# Reading a nanobody interface with glycine cleavage system H protein

The target was a bacterial glycine cleavage system H protein: MNIPADLRYTKDHEWVRLENGVATIGITDYAQGELGDIVFVEMDVAEGDEVEAEAAFGTVEAVKTVSELFAPLAGTVESINEDLEDAPETVNSAPYGDGWMIRITTDDDGSGLMSAEEYAHMIGADS

The starting nanobody, numbered sequentially rather than by an antibody scheme, was: QVQLVESGGGVVQPGRSLRLSCAASGFTLPILISGWYRQAPGKQRELVASINSKTGRTNYADSVKGRFTISRDNSKNTMYLQMNSLKPEDTAVYYCAKFVRIARGETEGYWGQGTQVTVSS

Modelled complex:
């Protein structure tokens, strides 16, 4: 199970990569494993929309389950990964890479989010 | 109490059509996604079609695009699957399901008992 040390995490199994005021957001390797094969990803937001922290921004449909996606931080949507419309399985194969979901512009530094160590502890990966 | 009841299955020849219905009752929490799933003998259950309750956006498995249509009538609490140009490969038990937000970040799926669709000459 992969939990990159340079990312921040949420209790809802989202990851955040912060670079120069832009947060790239997706779901963790743990989450994609728990969901199984992902068949649809739907974003409920568009470029330019304001999002609030902990607000739902989309859904993931897997073979037998559905999960909501929550914004880890407040900000303005910069871009949406439109490749997931045609290739949702990329979330399974590269959750931290090409499986990213949205990017937002934010002033938040992510200090209120979990570290990789805290997230690993929460999901029981450090025992 | 939550109930999902499928109807409209049967035995048909290839090329024919069927319309499945899923009557829902007892839902008091927000429904996120409703859909049709199927399971053929010896195979895993697969998504056929879904509809987002909030946006109305529909999604289809590649194997049924252009042949099947999901729809709903909210006044009757009923979801439909129109299945045209049926093929032997569509033979399966068809299930309706609804995925409900039971708490923030927690989703639960409710499933019907299924209706058999058999396409054979």
């Amino acid at each position: 199970m992969n939990i990159p040390a340079d990312l921040r995490y949420t209790k809802d199994h989202e990851w955040v990569r912060l670079e120069n005021g832009v947060a790239t957001i997706g779901i963790t390797d743990y989450a994609q494993g728990e969901l199984g094969d992902i068949v649809f990803v739907e974003m409920d937001v568009a470029e330019g929309d304001e999002v609030e922290a902990e607000a739902a921004f989309g859904t993931v449909e897997a073979v037998k389950t559905v999960s909501e996606l929550f914004a880890p931080l407040a900000g303005t949507v910069e871009s949406i990964n439109e490749d997931l419309e045609d290739a949702p399985e990329t979330v399974n194969s590269a959750p931290y890479g090409d499986g990213w979901m949205i990017r937002i512009t934010t002033d938040d530094d992510g200090s209120g989010l979990m570290s990789a160590e805290e997230y690993a502890h929460m999901i029981g990966a450090d025992s | 109490q939550v109930q999902l009841v499928e109807s409209g299955g049967g035995v048909v020849q290839p090329g024919r059509s069927l319309r499945l219905s899923c009557a829902a009752s007892g839902f008091t929490l927000p429904i996120l996604i409703s859909g049709w799933y199927r399971q053929a003998p010896g195979k895993q259950r697969e998504l056929v079609a879904s509809i987002n309750s909030k946006t109305g956006r529909t999604n289809y498995a590649d194997s049924v695009k252009g042949r099947f249509t999901i729809s709903r009538d909210n006044s009757k609490n009923t979801m439909y699957l129109q299945m045209n140009s049926l093929k032997p490969e569509d033979t399966a038990v068809y299930y309706c399901a609804k995925f409900v937000r039971i708490a923030r970040g927690e989703t639960e799926g409710y499933w019907g008992q299924g209706t058999q669709v058999t396409v054979s000459s």

All structures here were computer models, and all effects on binding were predicted from them rather than measured.

## The CDR3 loop

The first candidate, Thr107→Ser in the binder's CDR3, was disfavored by the calculation. Threonine had hydrogen-bonded to the backbone of target Val66 while also resting against that residue. Serine, which lacks threonine's methyl group, kept the bond but lost the packing. That may explain the cost, which new contacts elsewhere (binder Leu32 with target Val66, binder Arg57 with target Glu42) did not offset. The starting sequence remained the working design.

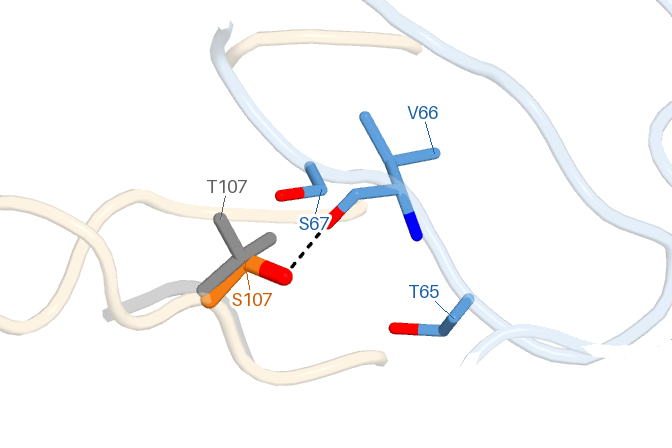
Thr107→Ser beside target Thr65, Val66 and Ser67, with the old side chain in gray, the new one in orange and target residues in blue. Only one of the repeated predictions is pictured each time, with dashes for its possible hydrogen bonds; some don't hold up in repeat predictions, and the text doesn't count them.

Arg104→His, also in CDR3, gave a predicted gain. Arginine had formed salt bridges with target Asp12 and Glu54, bonded to the Glu54 backbone and leaned on Phe70, but it also put a positive charge near target Lys11. The shorter, mostly neutral histidine hydrogen-bonded to Asp12 and lay against Glu54 and Phe70. In this patch of mixed charge, relieving repulsion was plausibly worth more than the salt bridges. His104 entered the working design.

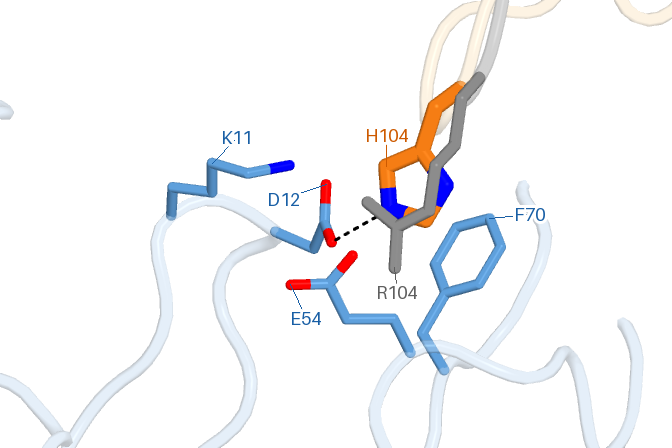
Arg104→His among target Lys11, Asp12, Glu54 and Phe70.

The CDR3 mutation Phe99→Trp was predicted to strengthen binding. In the working design, phenylalanine touched target Thr65 and Val66. Tryptophan also reached Lys64, a contact phenylalanine had made in the starting model. Its broader ring system probably covered this stretch of the target more fully, and the gain came even though binder Thr107 lost its packing against Val66. Trp99 was carried forward alongside His104.

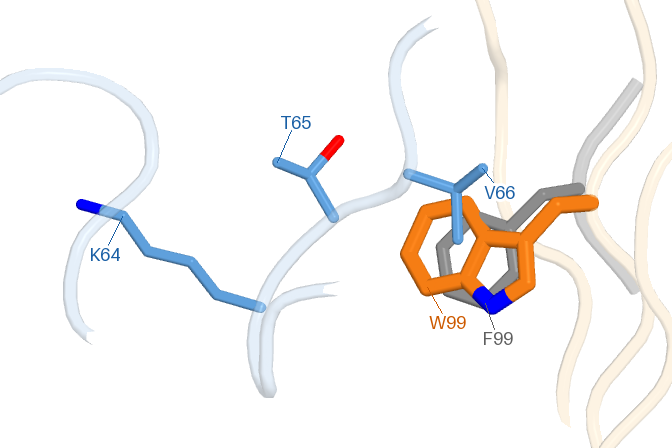
Phe99→Trp beside target Lys64, Thr65 and Val66.

## CDR1 and CDR3 around the target's strands

In CDR1, Ile33→Tyr produced a large predicted loss. Isoleucine had sat against target Glu61 and Val66. Tyrosine kept Glu61, touched target Thr59 and hydrogen-bonded to Glu42, but no longer met Val66. The site seemed to suit a compact hydrophobic side chain, for which a new polar bond was poor compensation. Ile33 stayed.

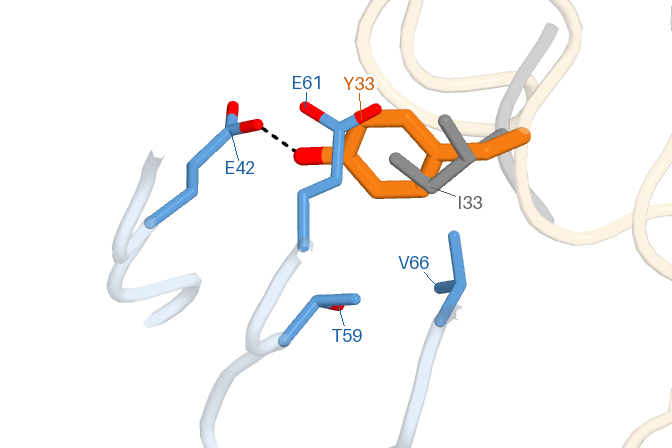
Ile33→Tyr with target Glu42, Thr59, Glu61 and Val66.

Next door in CDR1, Leu32→Val left predicted binding essentially unchanged. Both side chains rested against target Glu68, so a slightly shorter aliphatic group could apparently do the same job. The working design kept leucine.

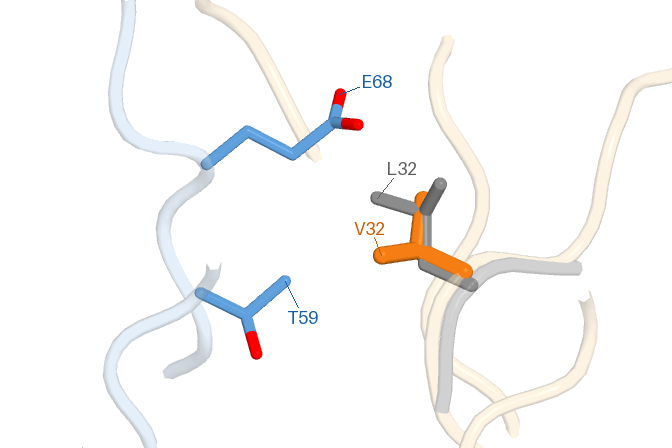
Leu32→Val near target Thr59 and Glu68.

The calculation was largely indifferent to Arg101→Leu in CDR3. Arginine's salt bridge with target Glu68 gave way to simple packing against that residue, while binder Leu32 picked up target Thr59 and Val66. Exposed salt bridges often contribute little because water competes for both charges, so the added packing may have been an even trade. The mutation was not adopted.

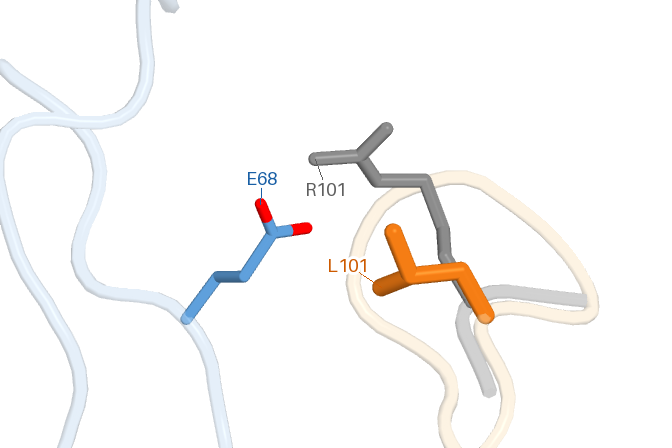
Arg101→Leu beside target Glu68.

Trp99→Gln in CDR3 was strongly disfavored by the calculation. Tryptophan had spanned target Lys64, Thr65 and Val66, whereas the glutamine candidate could not be placed reliably on the target, leaving its contacts unknown. A smaller, flexible, polar side chain presumably could not replace the broad aromatic surface. Trp99 was retained.

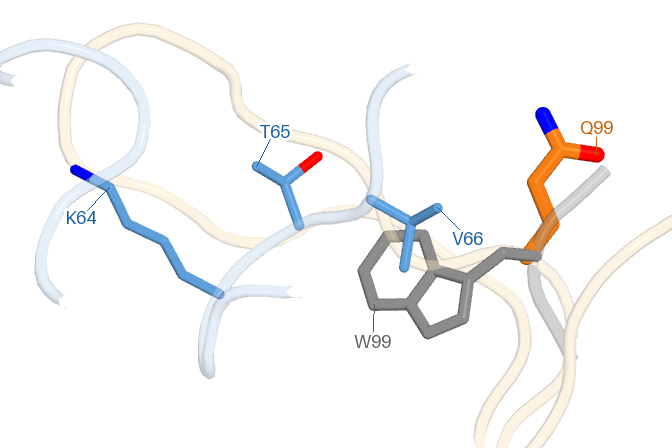
Trp99→Gln, overlaid on the working design's pose, with target Lys64, Thr65 and Val66.

Ile33→Asp in CDR1 was predicted to weaken binding sharply. Aspartate still touched target Val66, but where isoleucine had nestled against Glu61, it set one negative charge beside another. Repulsion and the cost of stripping water from a carboxylate were likely causes. Like the tyrosine result, this pointed to a need for compact, nonpolar character, and Ile33 remained.

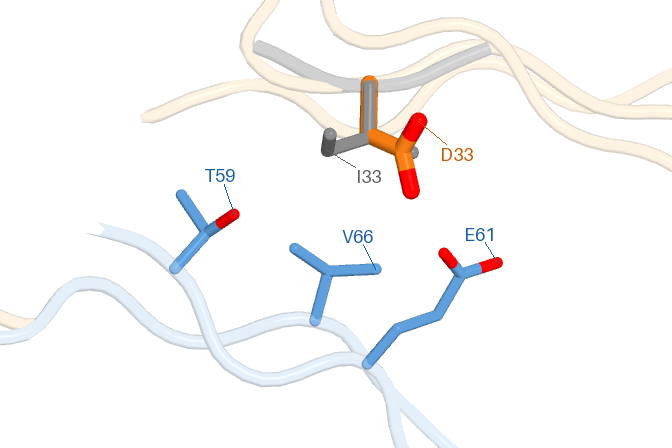
Ile33→Asp with target Thr59, Glu61 and Val66.

## CDR2 and the surface around target Phe40 and Glu42

Ser50→Ile in CDR2 brought neither a clear predicted gain nor a loss. Serine's hydrogen bond to target Glu61 was replaced by packing against Phe40, Glu42 and Glu61. Elsewhere, binder Tyr37 met target Val63, but binder Arg57 lost its packing and salt bridge with Glu42. These changes may have cancelled out, and the working design kept Ser50.

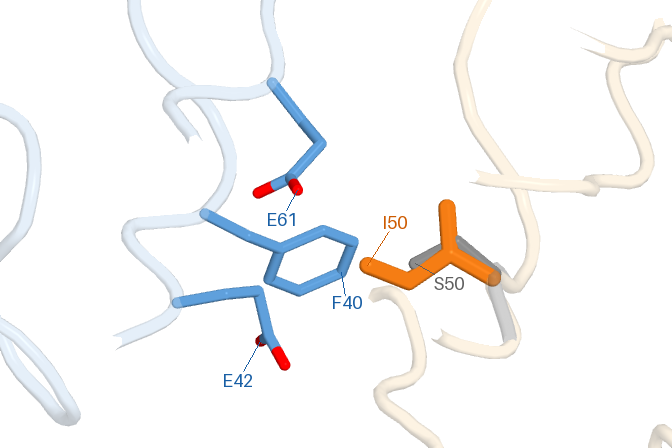
Ser50→Ile among target Phe40, Glu42 and Glu61.

With Arg57→Lys, further along CDR2, predicted binding held about level. Arginine had formed salt bridges with target Glu42 and Asp44 and a hydrogen bond to the Met43 backbone. Lysine lay against Glu42, as arginine had, but paired its charge with target Glu85, while binder Asn52 gained a hydrogen bond to Glu42. This acidic area seemed to offer a positive side chain alternative partners. Arg57 stayed in place.

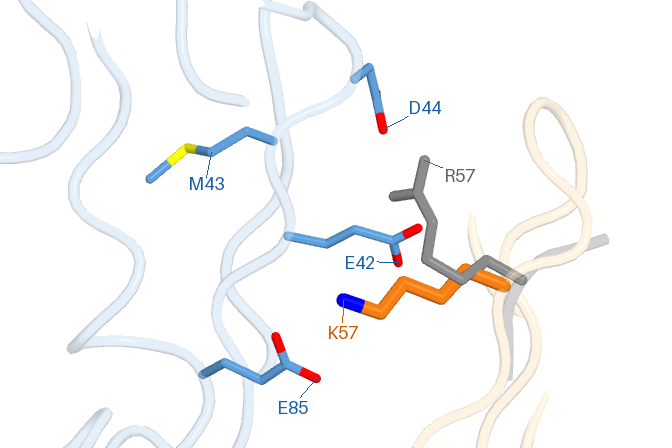
Arg57→Lys with target Glu42, Met43, Asp44 and Glu85.

The CDR2 candidate Asn52→Asp came out roughly neutral in the calculation. Aspartate kept asparagine's contact with target Glu42 and added Phe40, but brought its charge close to Asp44. Nearby, binder Ile33 exchanged target Glu61 for Phe40 and Thr59. In the binder's framework, Tyr37 hydrogen-bonded to Glu61 and Leu47 lost Phe40. With so much rearranged, the contacts did not show why the extra negative charge was tolerated. Asn52 was kept.

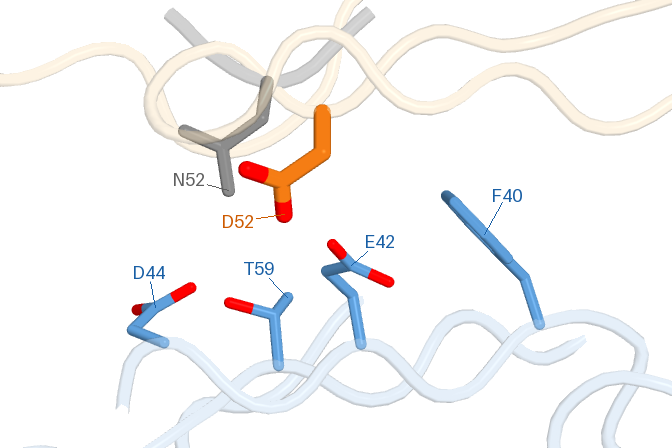
Asn52→Asp near target Phe40, Glu42, Asp44 and Thr59.

## Side-chain size across the binding loops

A large predicted loss followed Gly105→Tyr in CDR3. Glycine had only grazed target Asp12 and Phe70. Tyrosine pressed against both and hydrogen-bonded to Glu54, but binder His104 lost its bond to Asp12. The ring may have disturbed its neighbor, or the loop may have needed a backbone shape that glycine adopts more easily. Despite the added contacts, the candidate was set aside.

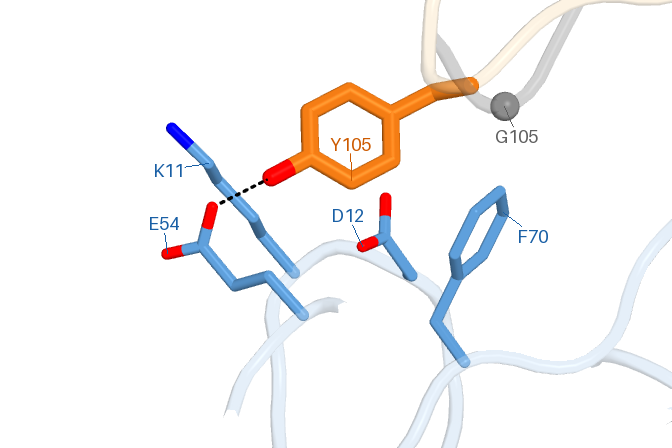
Gly105→Tyr among target Lys11, Asp12, Glu54 and Phe70.

The calculation disfavored Leu32→Tyr in CDR1. Beyond leucine's contact with target Glu68, tyrosine reached Val66 and Thr59, hydrogen-bonding to the latter. Binder Arg101 also gained packing against Glu68, but binder Ile33 lost its contact with target Glu61. Since valine had been tolerated here, the bulky ring may have unsettled the fit of its neighbor. Leu32 remained.

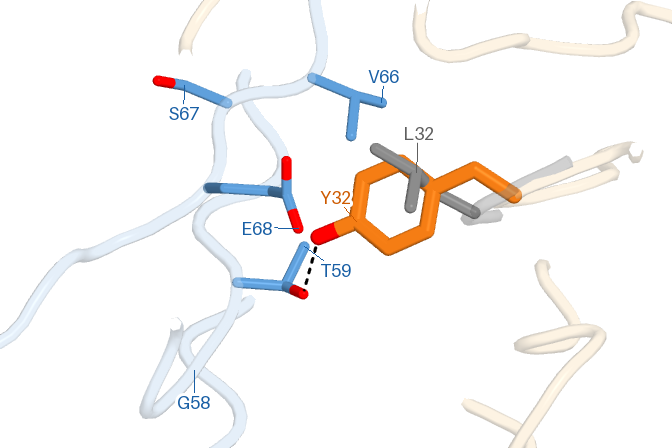
Leu32→Tyr with target Thr59, Val66, Glu68 and their neighbors.

Trp99→Ile in CDR3 was predicted to weaken binding greatly. Isoleucine held on to target Val66 but fell short of Lys64 and Thr65, and a new contact between binder Thr55 and target Glu42 did not compensate. Read with the phenylalanine and glutamine results, this suggested that the position needed a wide, flat surface as well as hydrophobicity. The working design kept tryptophan.

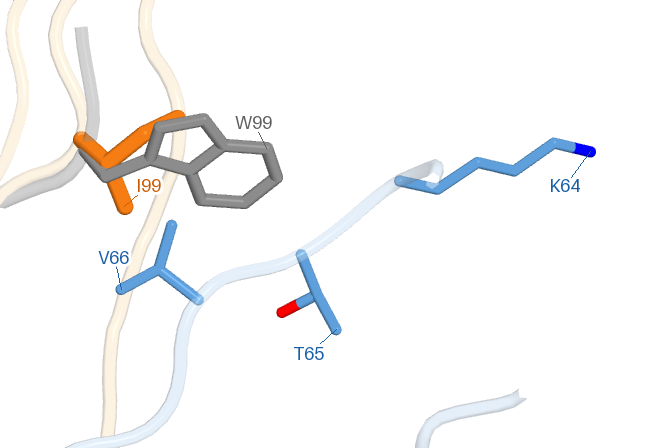
Trp99→Ile beside target Lys64, Thr65 and Val66.

Asn59→Arg in CDR2 made no appreciable difference to predicted binding. Arginine preserved asparagine's contact with target Phe40 and added a hydrogen bond to the Val41 backbone, while binder Asn52 bonded to target Glu42. The cost of ordering a long, flexible side chain may have absorbed any benefit. The mutation was not carried forward.

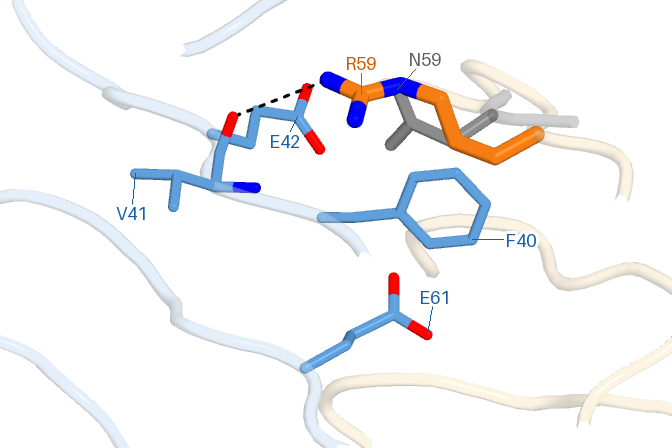
Asn59→Arg near target Phe40, Val41, Glu42 and Glu61.

Leu32→Gly in CDR1 led to a large predicted loss. It removed the side chain that had rested on target Glu68, and the modelling found no dependable arrangement of the complex. Lost packing or a floppier loop could have been responsible. Together with valine and tyrosine, it suggested a preference for a medium-sized aliphatic residue, and Leu32 was retained.

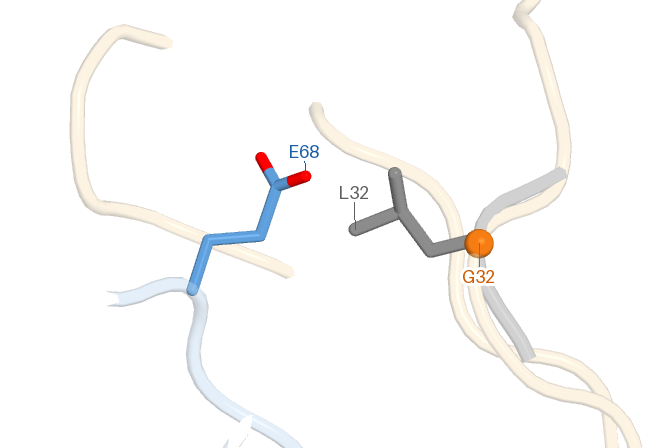
Leu32→Gly beside target Glu68.

## What the predictions favored

The best design overall carried Arg104→His and Phe99→Trp. Its interface was modelled with confidence, and it showed a large predicted gain over the starting nanobody.

Its sequence was: QVQLVESGGGVVQPGRSLRLSCAASGFTLPILISGWYRQAPGKQRELVASINSKTGRTNYADSVKGRFTISRDNSKNTMYLQMNSLKPEDTAVYYCAKWVRIAHGETEGYWGQGTQVTVSS

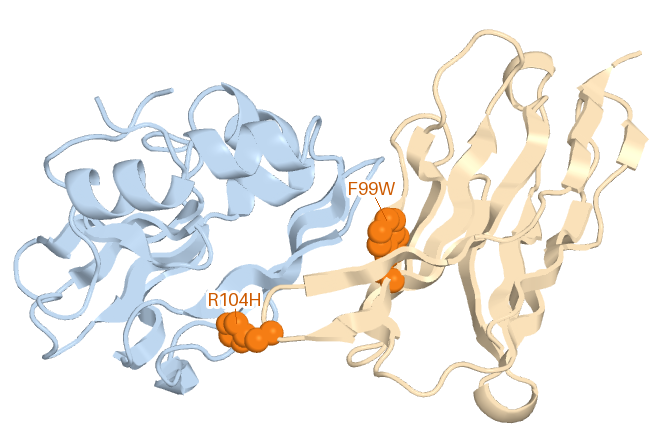
The whole final complex, with the target in pale blue, the binder in pale orange and the changed side chains, Trp99 and His104, as orange spheres.

Against this target, the predictions chiefly favored well-fitted packing around target Val66. Binder position 99 called for a broad aromatic side chain across target Lys64, Thr65 and Val66, with tryptophan preferred to phenylalanine and far preferred to isoleucine or glutamine. Position 33 favored compact, nonpolar isoleucine against target Glu61 and Val66, and position 32 accepted leucine or valine against Glu68. At position 107, which bonded to the Val66 backbone, threonine was preferred to serine, though they were compared only in the starting design.

Near target Lys11, Asp12 and Phe70, the calculation favored mostly neutral histidine over arginine at binder position 104, with glycine beside it at 105. Binder positions 50, 52, 57, 59 and 101 were more forgiving, each accepting the one alternative tried without a clear gain.

The predictions argued against bulky rings at binder positions 32, 33 and 105, against removing the side chain at 32 or shrinking it at 99, and against placing like charges next to target Glu61 or Lys11. Extra hydrogen bonds and salt bridges were an unreliable guide to predicted binding, and a side chain's size and chemical fit to its own patch appeared to matter more.